# Substitutions in a minibinder against a DUF86 domain-containing protein

The starting design is a helical, 63-residue minibinder set against a helical face of a DUF86 domain-containing protein from Actinomycetota. All structures and binding effects described here are computed, not measured.

Target sequence: MVDVSRIDELLTMLARYVRILRKLAELPLDEYQKDPRNFGSAERFLQLAIETTLSIGHHIIATSGFDQPTSYADVFRVMGKERVLKMDFAATLEPMARMRNRLVHHYEDIEPARVYEVLRTHLDDFDRFARAIAEYIEAVQS

Starting design: MTPDELLDMIFRDHGADVQVEFGEWLADDAPKNPAYANLSLRELFRIFKELNGIPDDPNDDLQ

This is the structural model for those sequences.
Amino acid sequence: MVDVSRIDELLTMLARYVRILRKLAELPLDEYQKDPRNFGSAERFLQLAIETTLSIGHHIIATSGFDQPTSYADVFRVMGKERVLKMDFAATLEPMARMRNRLVHHYEDIEPARVYEVLRTHLDDFDRFARAIAEYIEAVQS
Amino acid sequence: MTPDELLDMIFRDHGADVQVEFGEWLADDAPKNPAYANLSLRELFRIFKELNGIPDDPNDDLQ
Repeated sequence: MVDVSRIDELLTMLARYVRILRKLAELPLDEYQKDPRNFGSAERFLQLAIETTLSIGHHIIATSGFDQPTSYADVFRVMGKERVLKMDFAATLEPMARMRNRLVHHYEDIEPARVYEVLRTHLDDFDRFARAIAEYIEAVQS
Repeated sequence: MTPDELLDMIFRDHGADVQVEFGEWLADDAPKNPAYANLSLRELFRIFKELNGIPDDPNDDLQ
């Protein structure tokens, strides 16, 4: 059975991570990339935002008896298959798993401009994910 | 130590709430104070702890 309290905690932390990332995205690129405090913070909190998204997905999959995913990217596919997320939206999230792997492996240098592009163009995906989860939880509780 | 490594240590030693609160302070408040412009992230975390009454952890002073 889905633990709604745990999902709510994860969604709350996700929103806080995303807010930090939005503040960093407000910086001009040159200011962002000249200071390791900016891009270091962005890299860590982007990783945490992605991991929180994946943790929510894993919890729903495990507690709902859905097919076990074979990789992090497969979490989103299963969520689309089971209609926790719209299938087309779930597919757009798969690059997020690849980004998480790059952020975790510090020996694979990521250019600050690459992360900055993610902050400028993909943070709405986290909000859309959070709304879809909240709607799903409400639907299964009723 | 990189900023990423310090933030990871903050999570391990102080927990997720302290880590995210520090991240929020770094994004919202620290840029407004010119005295912070050249401080290391470690020095900023020490100041953050003092401002928020957060106890030191022995690992906070690794360098």

The binder's first helix lays Leu7 against target Ser41, Arg44 and Phe45, while Asp4 and Asp8 form salt bridges with Arg44. Its second helix rests Val20 on target Met13, Arg16 and Tyr17, and pairs Glu24 and Asp28 with target Arg16 and Arg19. The following loop and third helix meet target Arg37.

Each design is made from and compared with the reference, the best design so far, initially the starting design. Substitutions are always in the binder.

Design 1. Asp8 to Glu, in the first helix, is predicted to bind far worse. Asp8 forms a salt bridge with target Arg44. Glutamate keeps the charge, so its extra length may be the problem, but the variant cannot be placed reliably on the target.

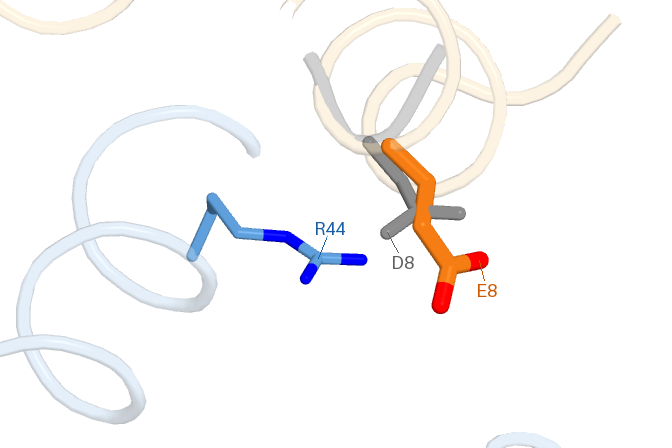
Asp8 to Glu near target Arg44, overlaid on the reference pose, with the old side chain gray, the new one orange and target residues blue. These views use one predicted model apiece and draw its polar contacts as dashes; the description keeps to bonds found in a majority of the models.

Design 2. With Glu24 to Trp, in the second helix, the modelled interface deteriorates sharply. Glu24 pairs with target Arg16 and lies against Ile20. The variant's position is uncertain, but trading a complementary charge for a bulky ring is a plausible cause.

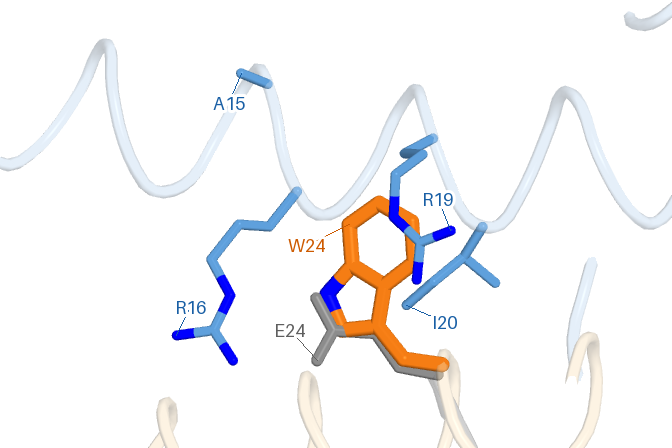
Glu24 to Trp, overlaid on the reference pose, near target Arg16, Arg19 and Ile20.

Design 3. Leu7 to Gln, Gly23 to Trp, Asp28 to Tyr and Leu44 to Asp together are expected to reduce affinity greatly. Two interface leucines become polar, the charge facing target Arg19 disappears, and a large ring replaces a glycine near target Ile20 and Phase45. No dependable arrangement emerges, and no substitution can be singled out.

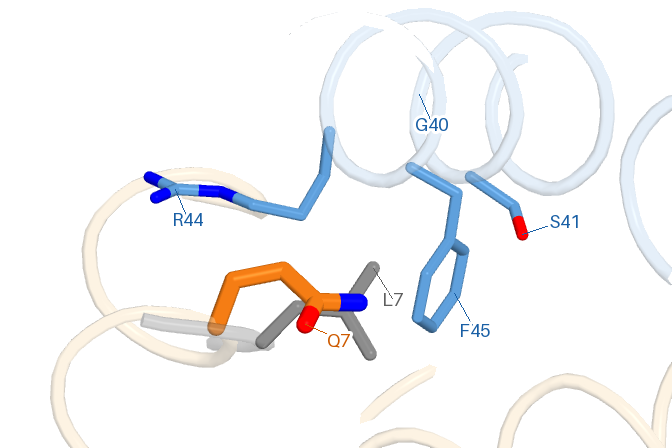
Leu7 to Gln, overlaid on the reference pose, near target Ser41, Arg44 and Phase45.

Design 4. Gln19 to Met, in the second helix, is predicted to bind much worse. Gln19 rests on target Phase45, which should also suit methionine. Without a reliable placement for the variant, the contacts offer no explanation.

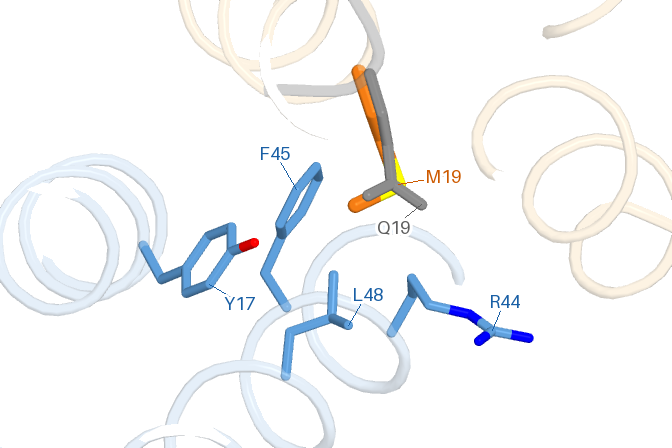
Gln19 to Met, overlaid on the reference pose, near target Arg44, Phase45 and Leu48.

Design 5. Gln19 to Ile makes the modelled interface deteriorate severely. A branched hydrophobic side chain replaces the flexible amide beside target Phase45, and the binding mode is unresolved. Added hydrophobicity here does not appear to help.

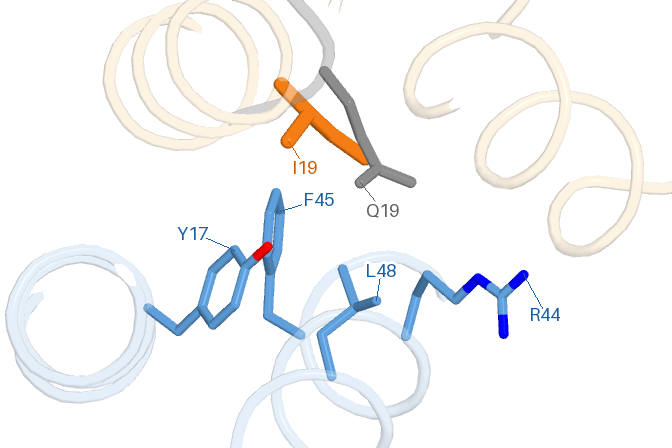
Gln19 to Ile beside target Tyr17, Arg44, Phase45 and Leu48.

Design 6. The combination of Leu7 to Ile, Asp8 to Tyr, Val20 to Glu and Leu39 to Trp is predicted to bind far worse. It removes an acid facing target Arg44 and puts a charge where Val20 nestles against target Met13, Arg16 and Tyr17. Either could matter, but the effects are inseparable and the new contacts uncertain.

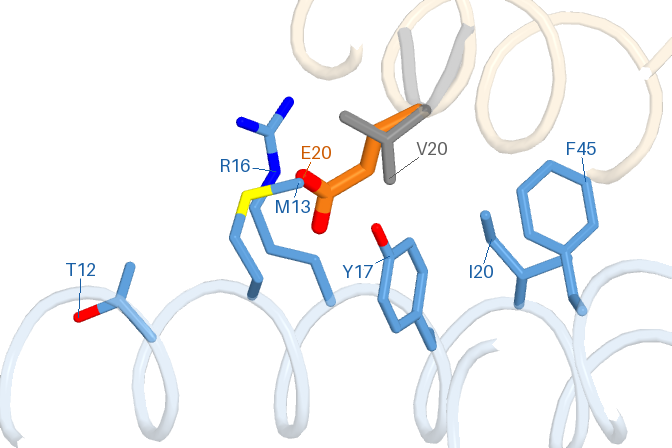
Val20 to Glu, overlaid on the reference pose, near target Met13, Arg16 and Tyr17.

Design 7. With Asp4 to Tyr, in the first helix, the modelled interface improves greatly. In place of a salt bridge to target Arg44, the tyrosine lies against target Glu43, Arg44 and Tyr107 and hydrogen-bonds to Gln47 and the Leu103 backbone. Binder Pro3 also gains contact with target Arg37, and binder Glu5 with target Tyr107. A neutral ring with a polar tip seems to suit this partly polar site. This design becomes the reference.

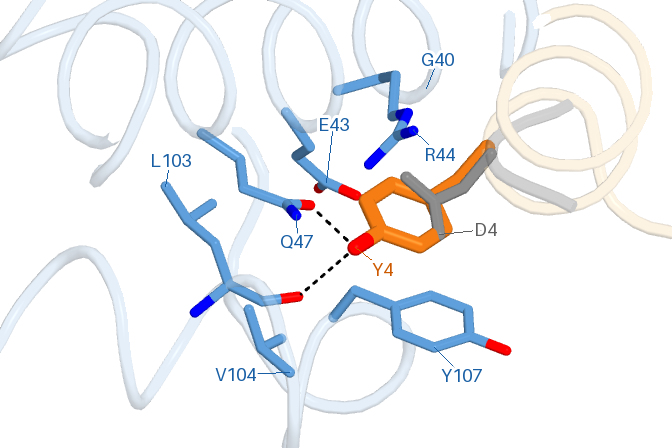
Asp4 to Tyr among target Glu43, Arg44, Gln47, Leu103 and Tyr107.

Design 8. Gln19 to Met, now alongside Tyr4, leaves predicted binding about the same. Methionine keeps contact with target Phase45 and adds Leu48, while binder Leu7 loses Phase45 and binder Tyr36 loses its backbone hydrogen bond to target Arg37. The contrast with design 4 suggests that Tyr4 makes the interface more tolerant. Gln19 stays.

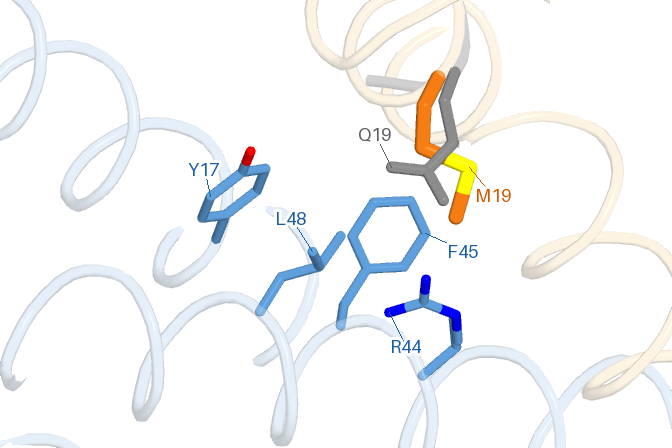
Gln19 to Met beside target Phase45 and Leu48.

Design 9. Pro3 to Ala, early in the first helix, is expected to reduce affinity. Proline covers target Pro36 and Arg37, whereas alanine meets Gly40. Binder Tyr4 gains packing against target Gln47, but binder Phe11 leaves target Leu48. The rigid proline ring may help seat this end of the helix.

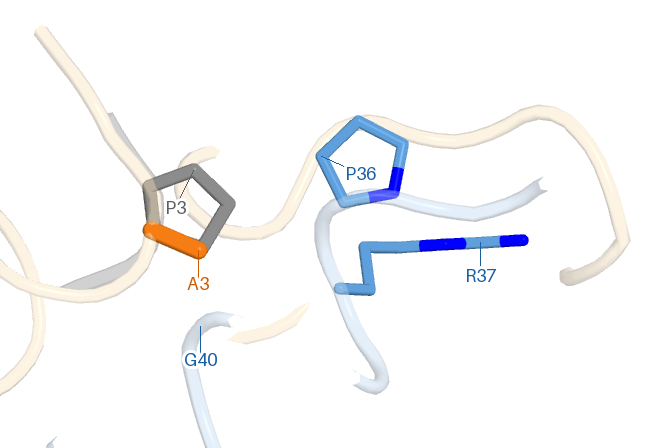
Pro3 to Ala beside target Pro36, Arg37 and Gly40.

Design 10. With Pro3 to Asp, Leu7 to Phe, Ala16 to Gln and Pro31 to Ser, the modelled interface deteriorates. Asp3 only grazes the proline's site, Phe7 keeps the leucine's partners, Gln16 engages target Met13 and Tyr17, and position 31 makes no lasting contact. Among other shifts, binder Tyr4 loses target Glu43 and Leu103. The losses may outweigh the gains, though no single cause is isolated.

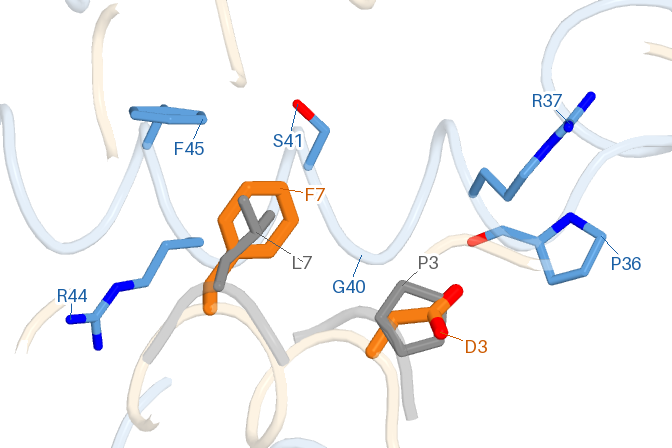
Leu7 to Phe and Pro3 to Asp near target Pro36, Arg37, Arg44 and Phase45.

Design 11. Tyr4 to Asn has little effect on expected affinity. The ring's broad contacts give way to packing against target Gly40 and Arg44 and a hydrogen bond to Arg44, while binder Phe11 loses target Leu48. A small, neutral hydrogen-bonding side chain can apparently serve as well. The reference keeps Tyr4.

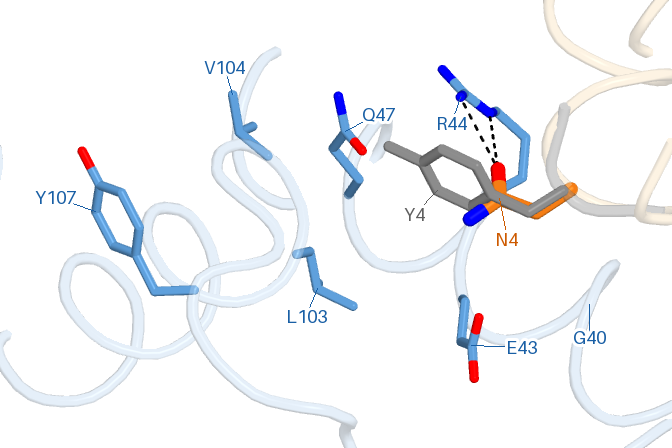
Tyr4 to Asn among target Gly40, Arg44, Gln47 and Tyr107.

Design 12. Phe11 to Val, in the first helix, is predicted to bind far worse. Phenylalanine reaches target Leu48, while valine merely brushes target Arg44. Design 11 loses the Leu48 contact without penalty, so valine's short reach or weak helix preference may matter more than that particular contact.

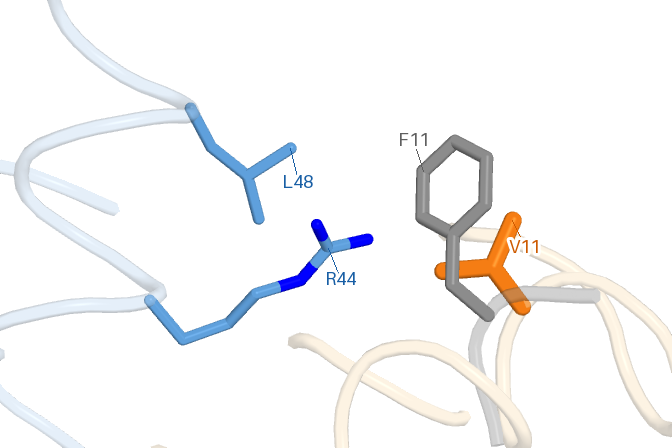
Phe11 to Val near target Arg44 and Leu48.

Design 13. Ala27 to Val, in the second helix, is expected to enhance affinity. Alanine touches only target Lys23, while valine also reaches Ile20 and Leu24. Its added methyl groups probably fill out this hydrophobic patch. The design, carrying Tyr4 and Val27, becomes the reference.

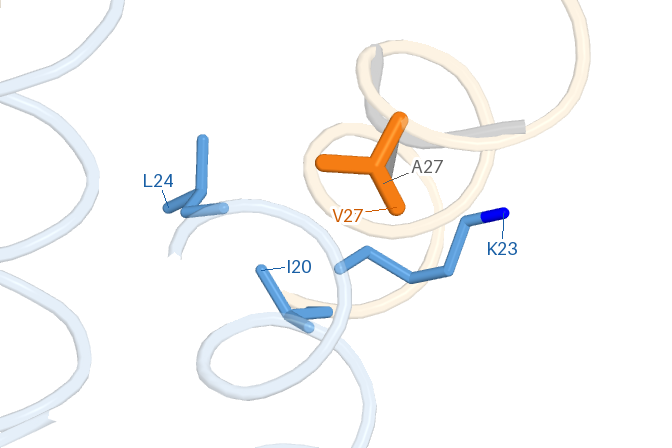
Ala27 to Val beside target Ile20, Lys23 and Leu24.

Design 14. With Tyr4 to Ile, the modelled interface deteriorates sharply. Isoleucine still contacts target Glu43, Arg44 and Tyr107 but loses the hydrogen bonds. Binder Pro3 trades target Arg37 for Phe39, and binder Leu7 loses target Ser41 and Phase45. Taken with aspartate and asparagine, this suggests that position 4 needs hydrogen bonding without a negative charge.

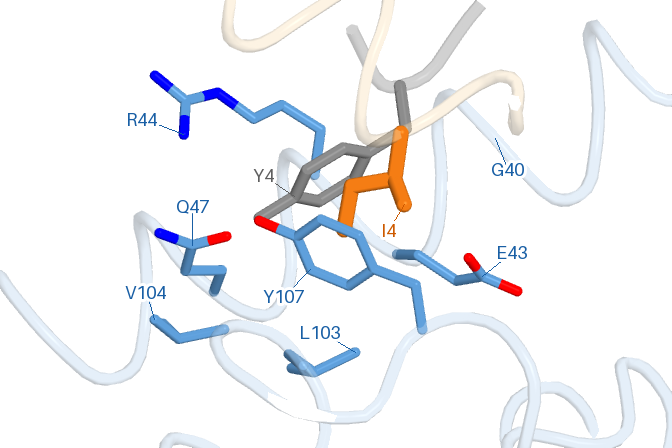
Tyr4 to Ile among target Glu43, Arg44, Gln47, Leu103 and Tyr107.

Design 15. The combination of Asp8 to Gln, Phe11 to Glu, Asp17 to Glu and Asp57 to Ser is predicted to bind better. Gln8 stays against target Arg44, while the salt bridge passes to Glu11, which gives up the phenylalanine's contact with target Leu48. Glu17 pairs with target Arg16, whereas Asp17 only skims target Met13. Position 57 has no persistent contact. Better-placed charges may explain the gain, but no substitution earns individual credit. All four enter the reference.

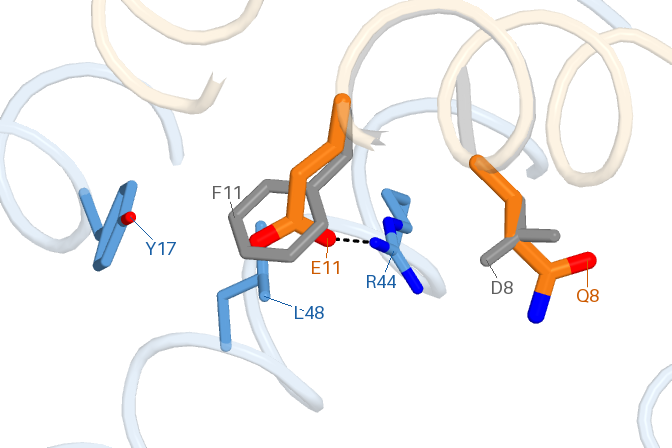
Phe11 to Glu and Asp8 to Gln near target Tyr17, Arg44 and Leu48.

Design 16. Glu5 to Lys, in the first helix, leaves predicted binding essentially unchanged. Lysine stays against target Tyr107, losing both the hydrogen bond to it and the like-charge approach to target Glu108. These effects may cancel, and Glu5 stays.

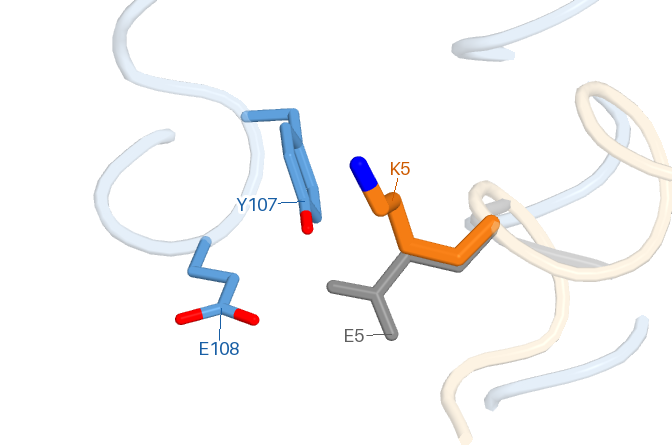
Glu5 to Lys beside target Tyr107 and Glu108.

Design 17. With Leu41 to Ser, in the third helix, expected affinity holds about level. Serine retains little of the leucine's contact with target Arg37, suggesting that this packing is dispensable. The reference is unchanged.

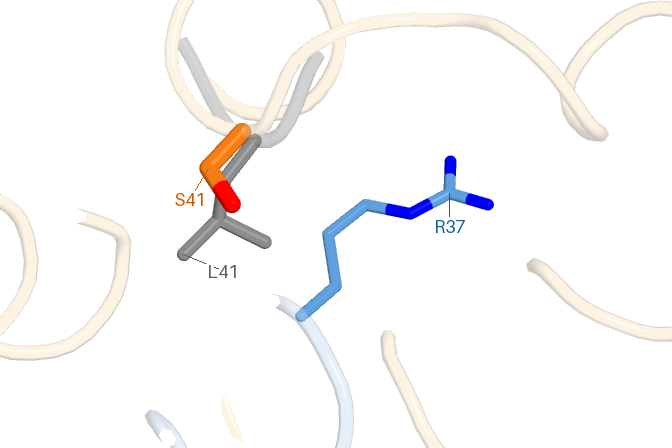
Leu41 to Ser near target Arg37.

Design 18. Ala37 to Gly, in the loop before the third helix, is predicted to bind about as well. Both residues hydrogen-bond to target Arg37 through the backbone, which probably explains the tolerance. Ala37 stays.

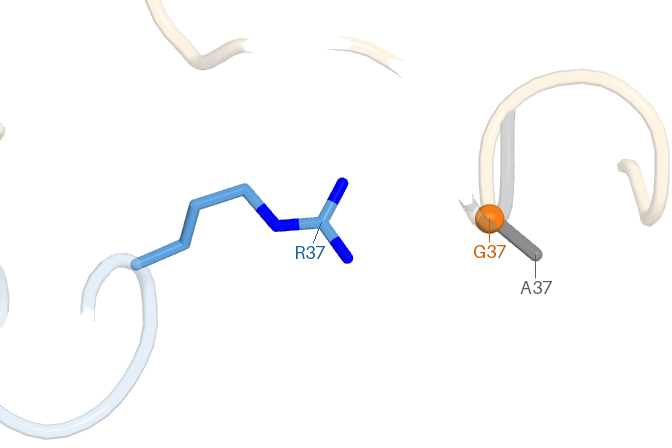
Binder Ala37 to Gly beside target Arg37.

The best design overall is design 15, which is predicted to bind far better than the start, with a confidently modelled interface. It carries Asp4 to Tyr, Asp8 to Gln, Phe11 to Glu, Asp17 to Glu, Ala27 to Val and Asp57 to Ser.

Final design: MTPYELLQMIERDHGAEVQVEFGEWLVDDAPKNPAYANLSLRELFRIFKELNGIPDSPNDDLQ

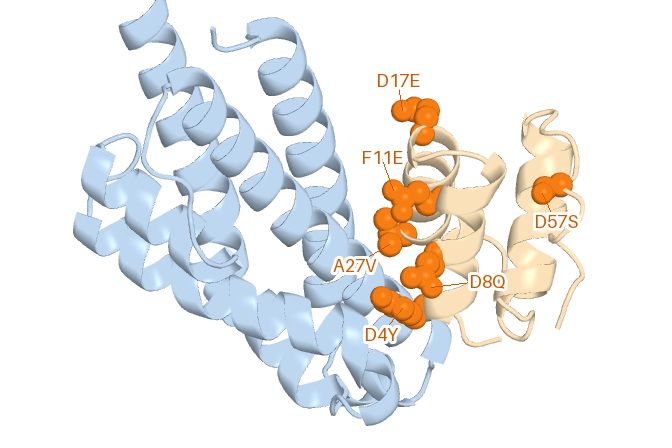
The final complex, with the target pale blue, the binder pale orange and side chains that differ from the start as orange spheres.

Against this target, the predictions favor a neutral, hydrogen-bonding side chain at binder position 4, tyrosine or asparagine, beside target Arg44. They also favor proline at position 3 and valine at 27, the latter against target Ile20, Lys23 and Leu24. Binder Leu7 and Val20 supply further hydrophobic packing, though neither is varied alone. In the best model, acids at binder positions 11, 17, 24 and 28 meet target Arg44, Arg16 and Arg19, Gln19 hydrogen-bonds to Arg44, and the loop backbone holds target Arg37.

The predictions disfavor aspartate or isoleucine at binder position 4, alanine at 3 and valine at 11. In the starting background they also disfavor glutamate at 8, methionine or isoleucine at 19 and tryptophan at 24. Positions 5, 37 and 41 tolerate the substitutions tried.